# A minibinder against an AlpA family transcriptional regulator

The binder covers a surface where a target helix, bearing an exposed phenylalanine, meets a proline-containing loop and short strands, with arginines around the edges. The target is an AlpA family transcriptional regulator from Rhodanobacteraceae, possibly a single domain of it.

Target sequence: MGHFDIPAAQPIRFLKLPEVLHRLGISRSEFFRRAHTIPNWPLPIRMGLRCVVYSSAEVDAYMQDCVAKRDQQRAA

Starting binder, 81 residues: SEAKAIIKREALIIQAAMTDGDPESAKIVAKGAEKVIRRLEARGLSDPEDRRLLRSFKRLVRAFMANDADEVERIVDEILQ

Modelled complex:
Amino acid sequence: MGHFDIPAAQPIRFLKLPEVLHRLGISRSEFFRRAHTIPNWPLPIRMGLRCVVYSSAEVDAYMQDCVAKRDQQRAA
Amino acid sequence: SEAKAIIKREALIIQAAMTDGDPESAKIVAKGAEKVIRRLEARGLSDPEDRRLLRSFKRLVRAFMANDADEVERIVDEILQ
């Protein structure tokens, strides 16, 4: 049973908006503005009536993309 | 379809903004939703289901602007099915 070939991924956590804002370092208004303009912006997850969360993996991926873009600009 | 994916994405953003309850964020999301409606109408939707979803999305935006949380939840359910 050697089926653990899938790369170990960080466990995803469901985050409420205040924690997402804290991790990204942006305002609530800026978060929603970016939701309309940035293609890889973290999408809300509907968990039920009036219950919306975000994937920590999507938040982290966006931040990693920002760092990668900075690094590409420095290398260019 | 691309229109369907766009409408579903915007419906989720509206639900998130309604749940958040911040008036400034609500204005931003409403403006964004109106731009999406204008873009889809300008493109023209040939698929009847896409046209039906756009009508539901317009109702969603009106409910959101009226601050009707129960109606927003009902229409989001409708769109995401």

Nothing here is measured in a lab: the structures are predicted, and every effect is judged by computation.

The binder's first helix lies across target F32 and P44, its second meets target S29, F32 and R33, and its fourth reaches target R46 and R50. All mutations are in the binder. Each mutant is built on and compared with the template, the best design so far, initially the starting binder.

## D20E

D20E leaves the ranking about where it was. Like aspartate, the glutamate lies against target L17, R28 and F32 and forms a salt bridge with R28. This first-helix site appears to have room for either acid, and the template keeps D20.

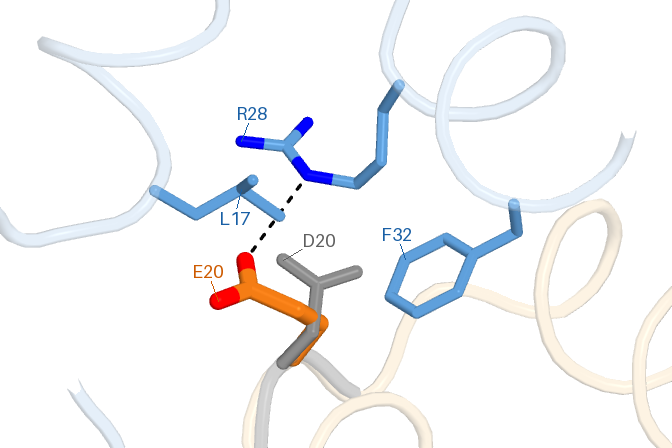
D20E with target L17, R28 and F32, showing the old side chain in gray, the new one in orange and target residues in blue. Only one of the repeated predictions is pictured each time, with dashes for its possible hydrogen bonds; the text follows the consensus of the predictions, so the two can differ.

## I13A

I13A is a large predicted loss. The first-helix isoleucine rests on target A35 and H36, whereas alanine gives up both and only grazes F32 and P44. A methyl group is probably too small to cover this part of the target helix.

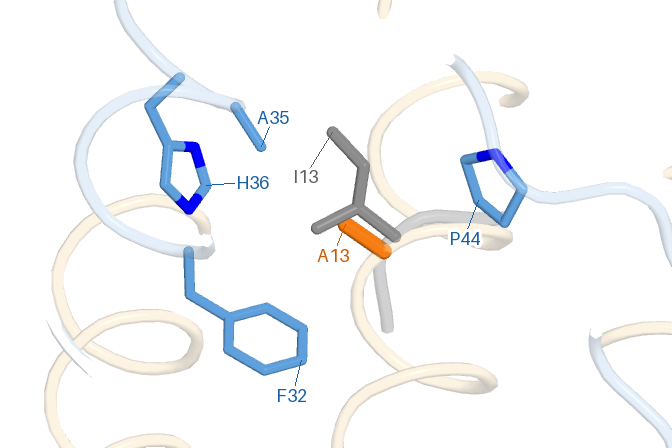
I13A with target F32, A35, H36 and P44.

## L12I

L12I ranks worse. Both isomers sit on target P44, though binder Q15 loses its hydrogen bond to the backbone of target G48. Branching nearer the backbone may fit less well here, but the contacts do not settle the cause.

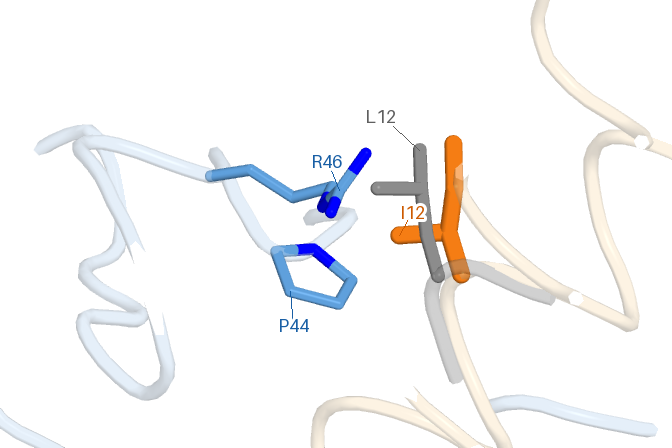
L12I with target P44 and R46.

## A16D/L80A

The calculation strongly disfavors A16D/L80A. In the first helix, A16 lies against target F32 and P44; aspartate instead meets V52 and Y54, hydrogen-bonding to the tyrosine. The fourth helix loses the faint contact between L80 and target R46. Burying a charge among largely nonpolar groups is a plausible cost, but the two mutations are not separated.

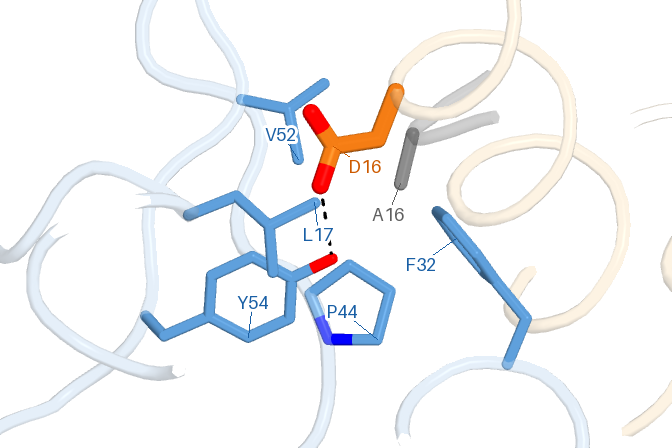
A16D with target L17, F32, P44, V52 and Y54.

## I28L/L80A

I28L/L80A is much less likely to bind, by the model. From the second helix, I28 spans target S29, F32 and R33, while leucine reaches only S29. A80 again has no steady partner, and binder V76 comes off target R46. Poorer coverage of F32 could explain the result, although L80A may contribute.

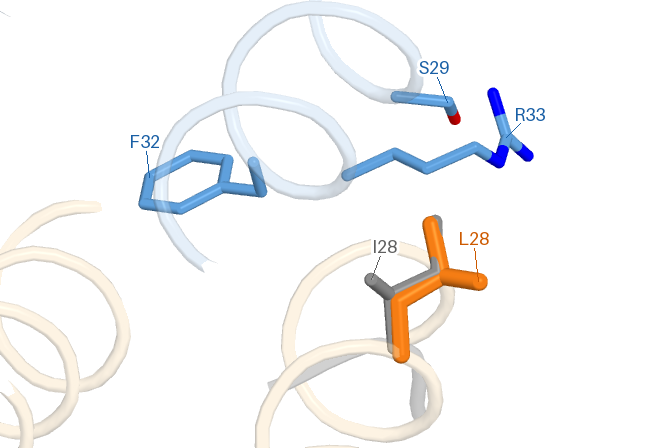
I28L with target S29, F32 and R33.

## L12K

L12K is computed to be highly unfavorable. Lysine scarcely reaches target P44, where leucine sits, and binder Q15 and E73 lose hydrogen bonds to the target. Beyond the lost nonpolar contact, a positive charge near target R46 may be unwelcome.

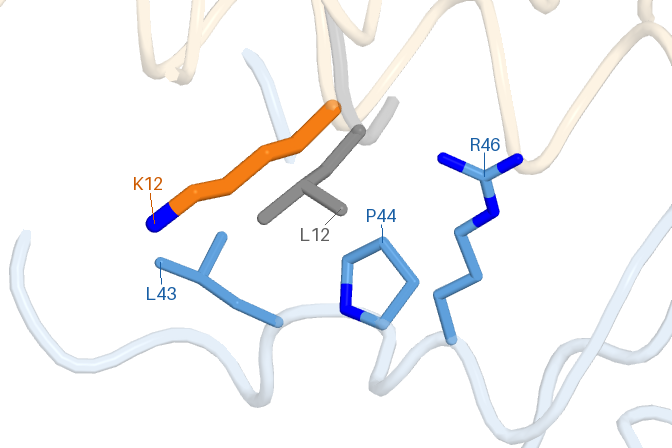
L12K with target L43, P44 and R46.

## V76D

V76D makes no appreciable difference to the prediction. The fourth-helix valine leans on target R46; aspartate only brushes it and forms no salt bridge. Binder Q15 also loses its hydrogen bonds to target R46 and G48, so those bonds look dispensable. The template is unchanged.

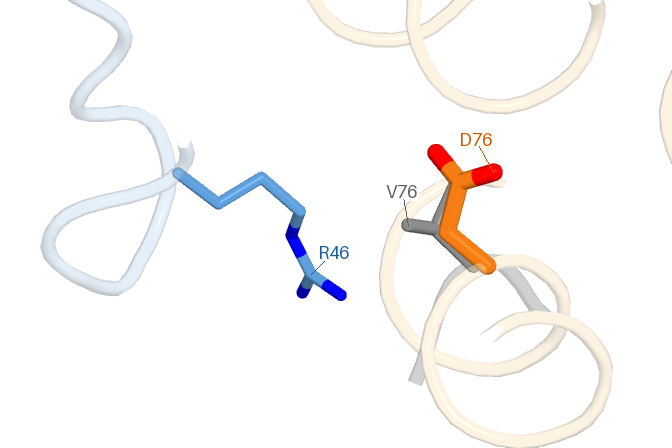
V76D with target R46.

## D22E/I28Q

D22E/I28Q ranks far worse. In the loop after the first helix, glutamate keeps the contact that D22 makes with target R28. Glutamine at 28 leaves target F32 and only skims S29, R33 and H36. Losing that hydrophobic contact is the likelier cause, though D22E is not tested alone.

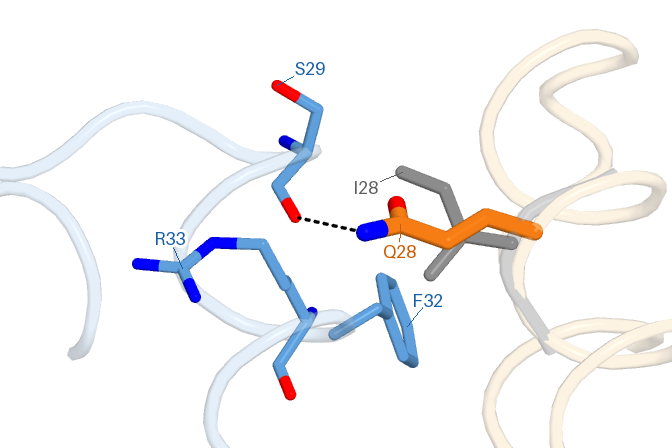
I28Q with target S29, F32 and R33.

## A17M

A17M is computed to be roughly neutral. Methionine contacts target F32 from the first helix, as alanine does, but binder I28 comes off that ring and D20 trades its salt bridge with target R28 for a backbone hydrogen bond. The extra bulk seems to be accommodated without benefit, and A17 stays.

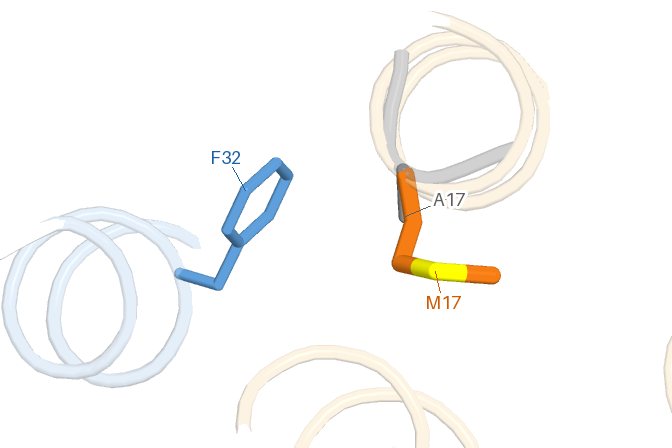
A17M with target F32.

## L12F

The calculation disfavors L12F. The ring lies on target P44 as leucine does, while binder Q15 and T19 lose contacts with target G48 and R50. Since isoleucine also falls short, the site probably depends on shape as well as hydrophobicity.

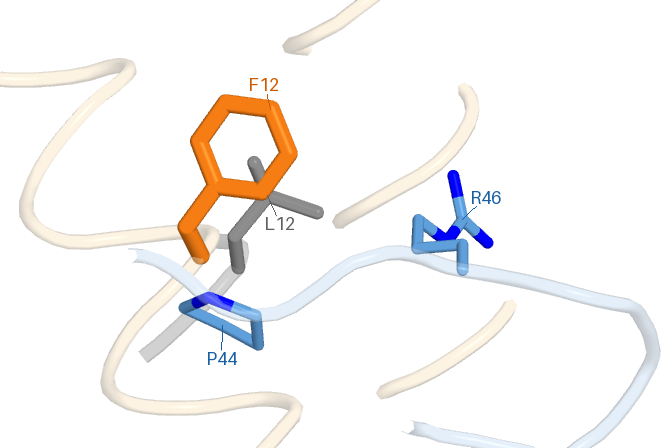
L12F with target P44 and R46.

## R9I/A16F

R9I/A16F brings a steep predicted loss. In the first helix, R9 hydrogen-bonds to the backbone of target A35 and rests on L43; isoleucine drops the bond and only grazes L43 and P44. Phenylalanine at 16 leaves P44 and reaches target L17, F31, F32, V52 and Y54. Despite these added contacts, the ring may force the helix to reseat, though either mutation could be responsible.

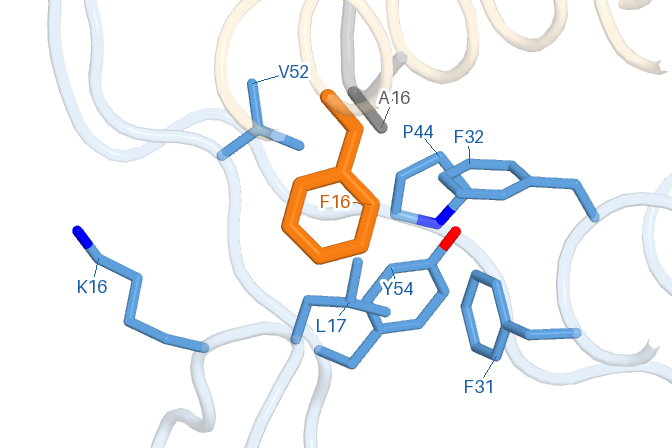
A16F with target K16, L17, F31, F32, P44, V52 and Y54.

## A17I

A17I is less likely to bind, by the model. Isoleucine keeps alanine's contact with target F32, and binder D20 and I28 lose the same interactions as in A17M. Those losses therefore cannot explain the difference; a β-branched side chain may fit less easily than flexible methionine.

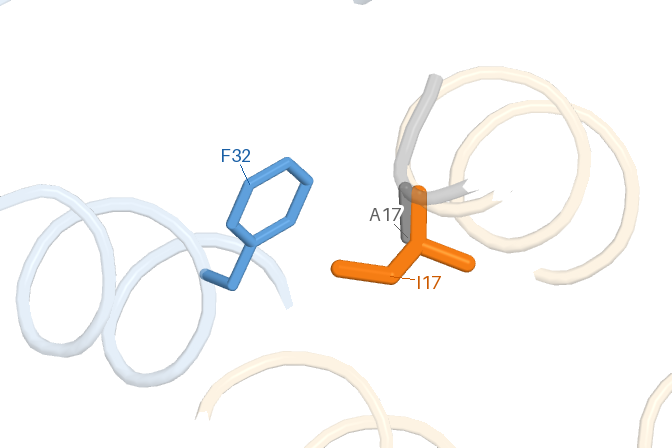
A17I with target F32.

## A16Y/V29I

A16Y/V29I is heavily disfavored by the calculation. In the template, both residues touch target F32, with V29 coming from the second helix. The mutant cannot be placed reliably on the target, so its contacts are unknown. Crowding by tyrosine would fit the earlier mutants at 16, but V29I cannot be excluded.

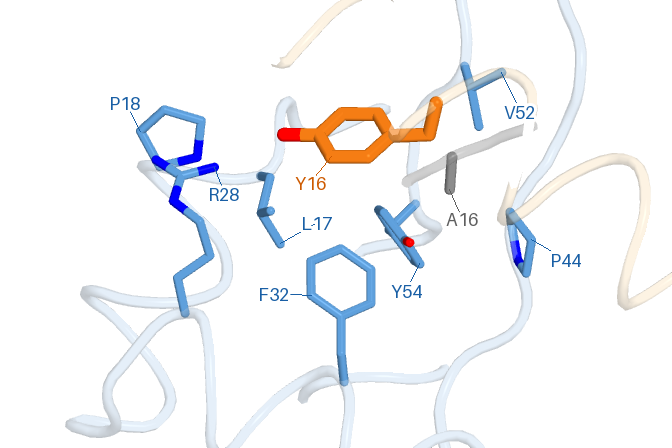
A16Y with target L17, P18, R28, F32, P44, V52 and Y54.

## R9A

R9A ranks about level with the template. Alanine loses the hydrogen bond to target A35 and hardly reaches L43, while binder V29 picks up target H36. The arginine thus appears optional, which shifts suspicion toward A16F in R9I/A16F without proving it. R9 is retained.

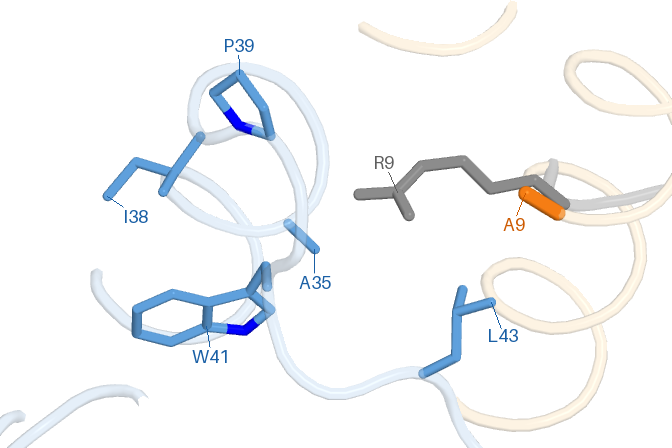
R9A with target A35, I38, P39, W41 and L43.

## A16G

A16G is a predicted gain and becomes the template. Where alanine presses on target F32 and P44, glycine only lightly touches these two, V52 and Y54. Binder T19 moves from target R50 to V52, and binder R9 gains a hydrogen bond to the backbone of target I38. Glycine usually costs helix stability, but removing the methyl may let this helix settle better, consistent with the poor ranking of every mutant enlarged at 16.

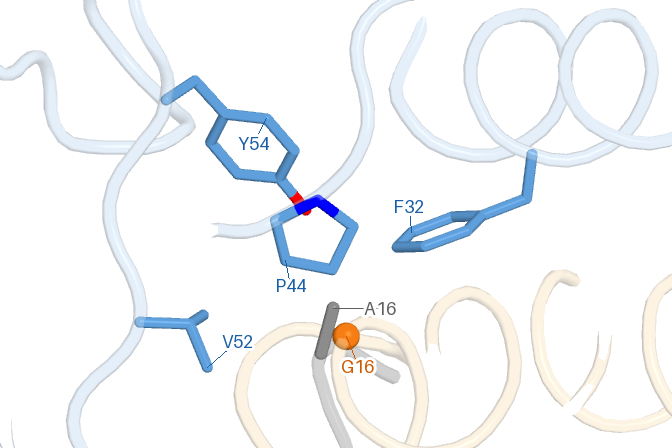
A16G with target F32, P44, V52 and Y54.

## E10Q/Q15A

On the A16G template, E10Q/Q15A is favored by the calculation, and both mutations are kept. Glutamine at 10 gives up glutamate's hydrogen bond to target H36. Alanine at 15 loses glutamine's bond to target R46 and only grazes R46 and V52. Elsewhere, binder D20 and I28 regain target F32 and D20 pairs with target R28, while binder L12 comes off P44. Shedding polar contacts may free the first helix to seat around F32, but neither mutation can be credited alone.

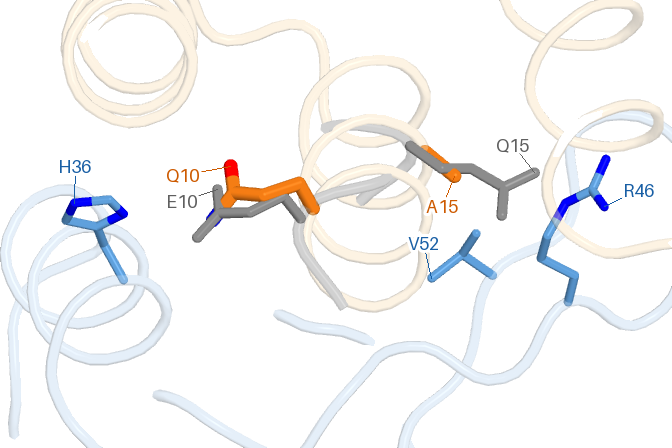
E10Q/Q15A with target H36, R46 and V52.

## What this target wants from a binder

The best design is E10Q/Q15A/A16G, which ranks better than the start and has a confidently predicted interface.

Final binder: SEAKAIIKRQALIIAGAMTDGDPESAKIVAKGAEKVIRRLEARGLSDPEDRRLLRSFKRLVRAFMANDADEVERIVDEILQ

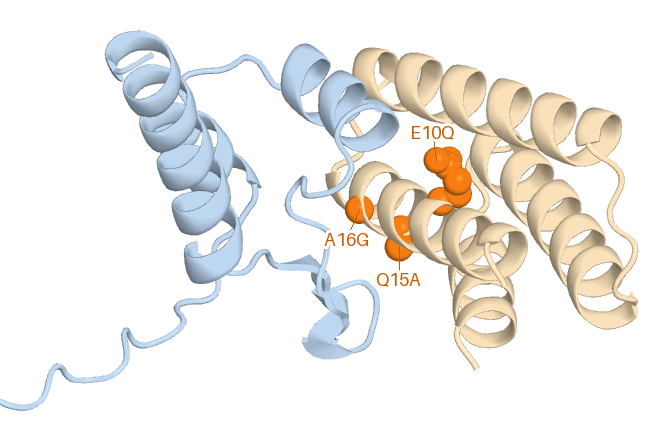
The whole final complex, with the target in pale blue, the binder in pale orange and the side chains that differ from the start as orange spheres.

The predictions favor a close fit around target F32, supplied by binder A17, D20, S25, I28 and V29, with I13 covering neighboring target A35. Position 13 needs hydrophobic bulk, and isoleucine looks preferable at 28, although the evidence there comes from double mutants. Glycine is favored at 16, as is the pairing of Q10 with A15. Leucine is the best residue tried at 12, even though its contact with target P44 fades in the final model.

Around the edges, binder D20, D70 and D77 form modelled salt bridges with target R28, R50 and R46, respectively. Either acid serves at 20, and positions 9 and 76 each tolerate a very different residue.

The calculations argue against lysine at 12, alanine at 13, isoleucine at 17 and, less directly, bulk or charge at 16. On this surface they appear to reward a well-seated first helix more than additional contacts or hydrogen bonds.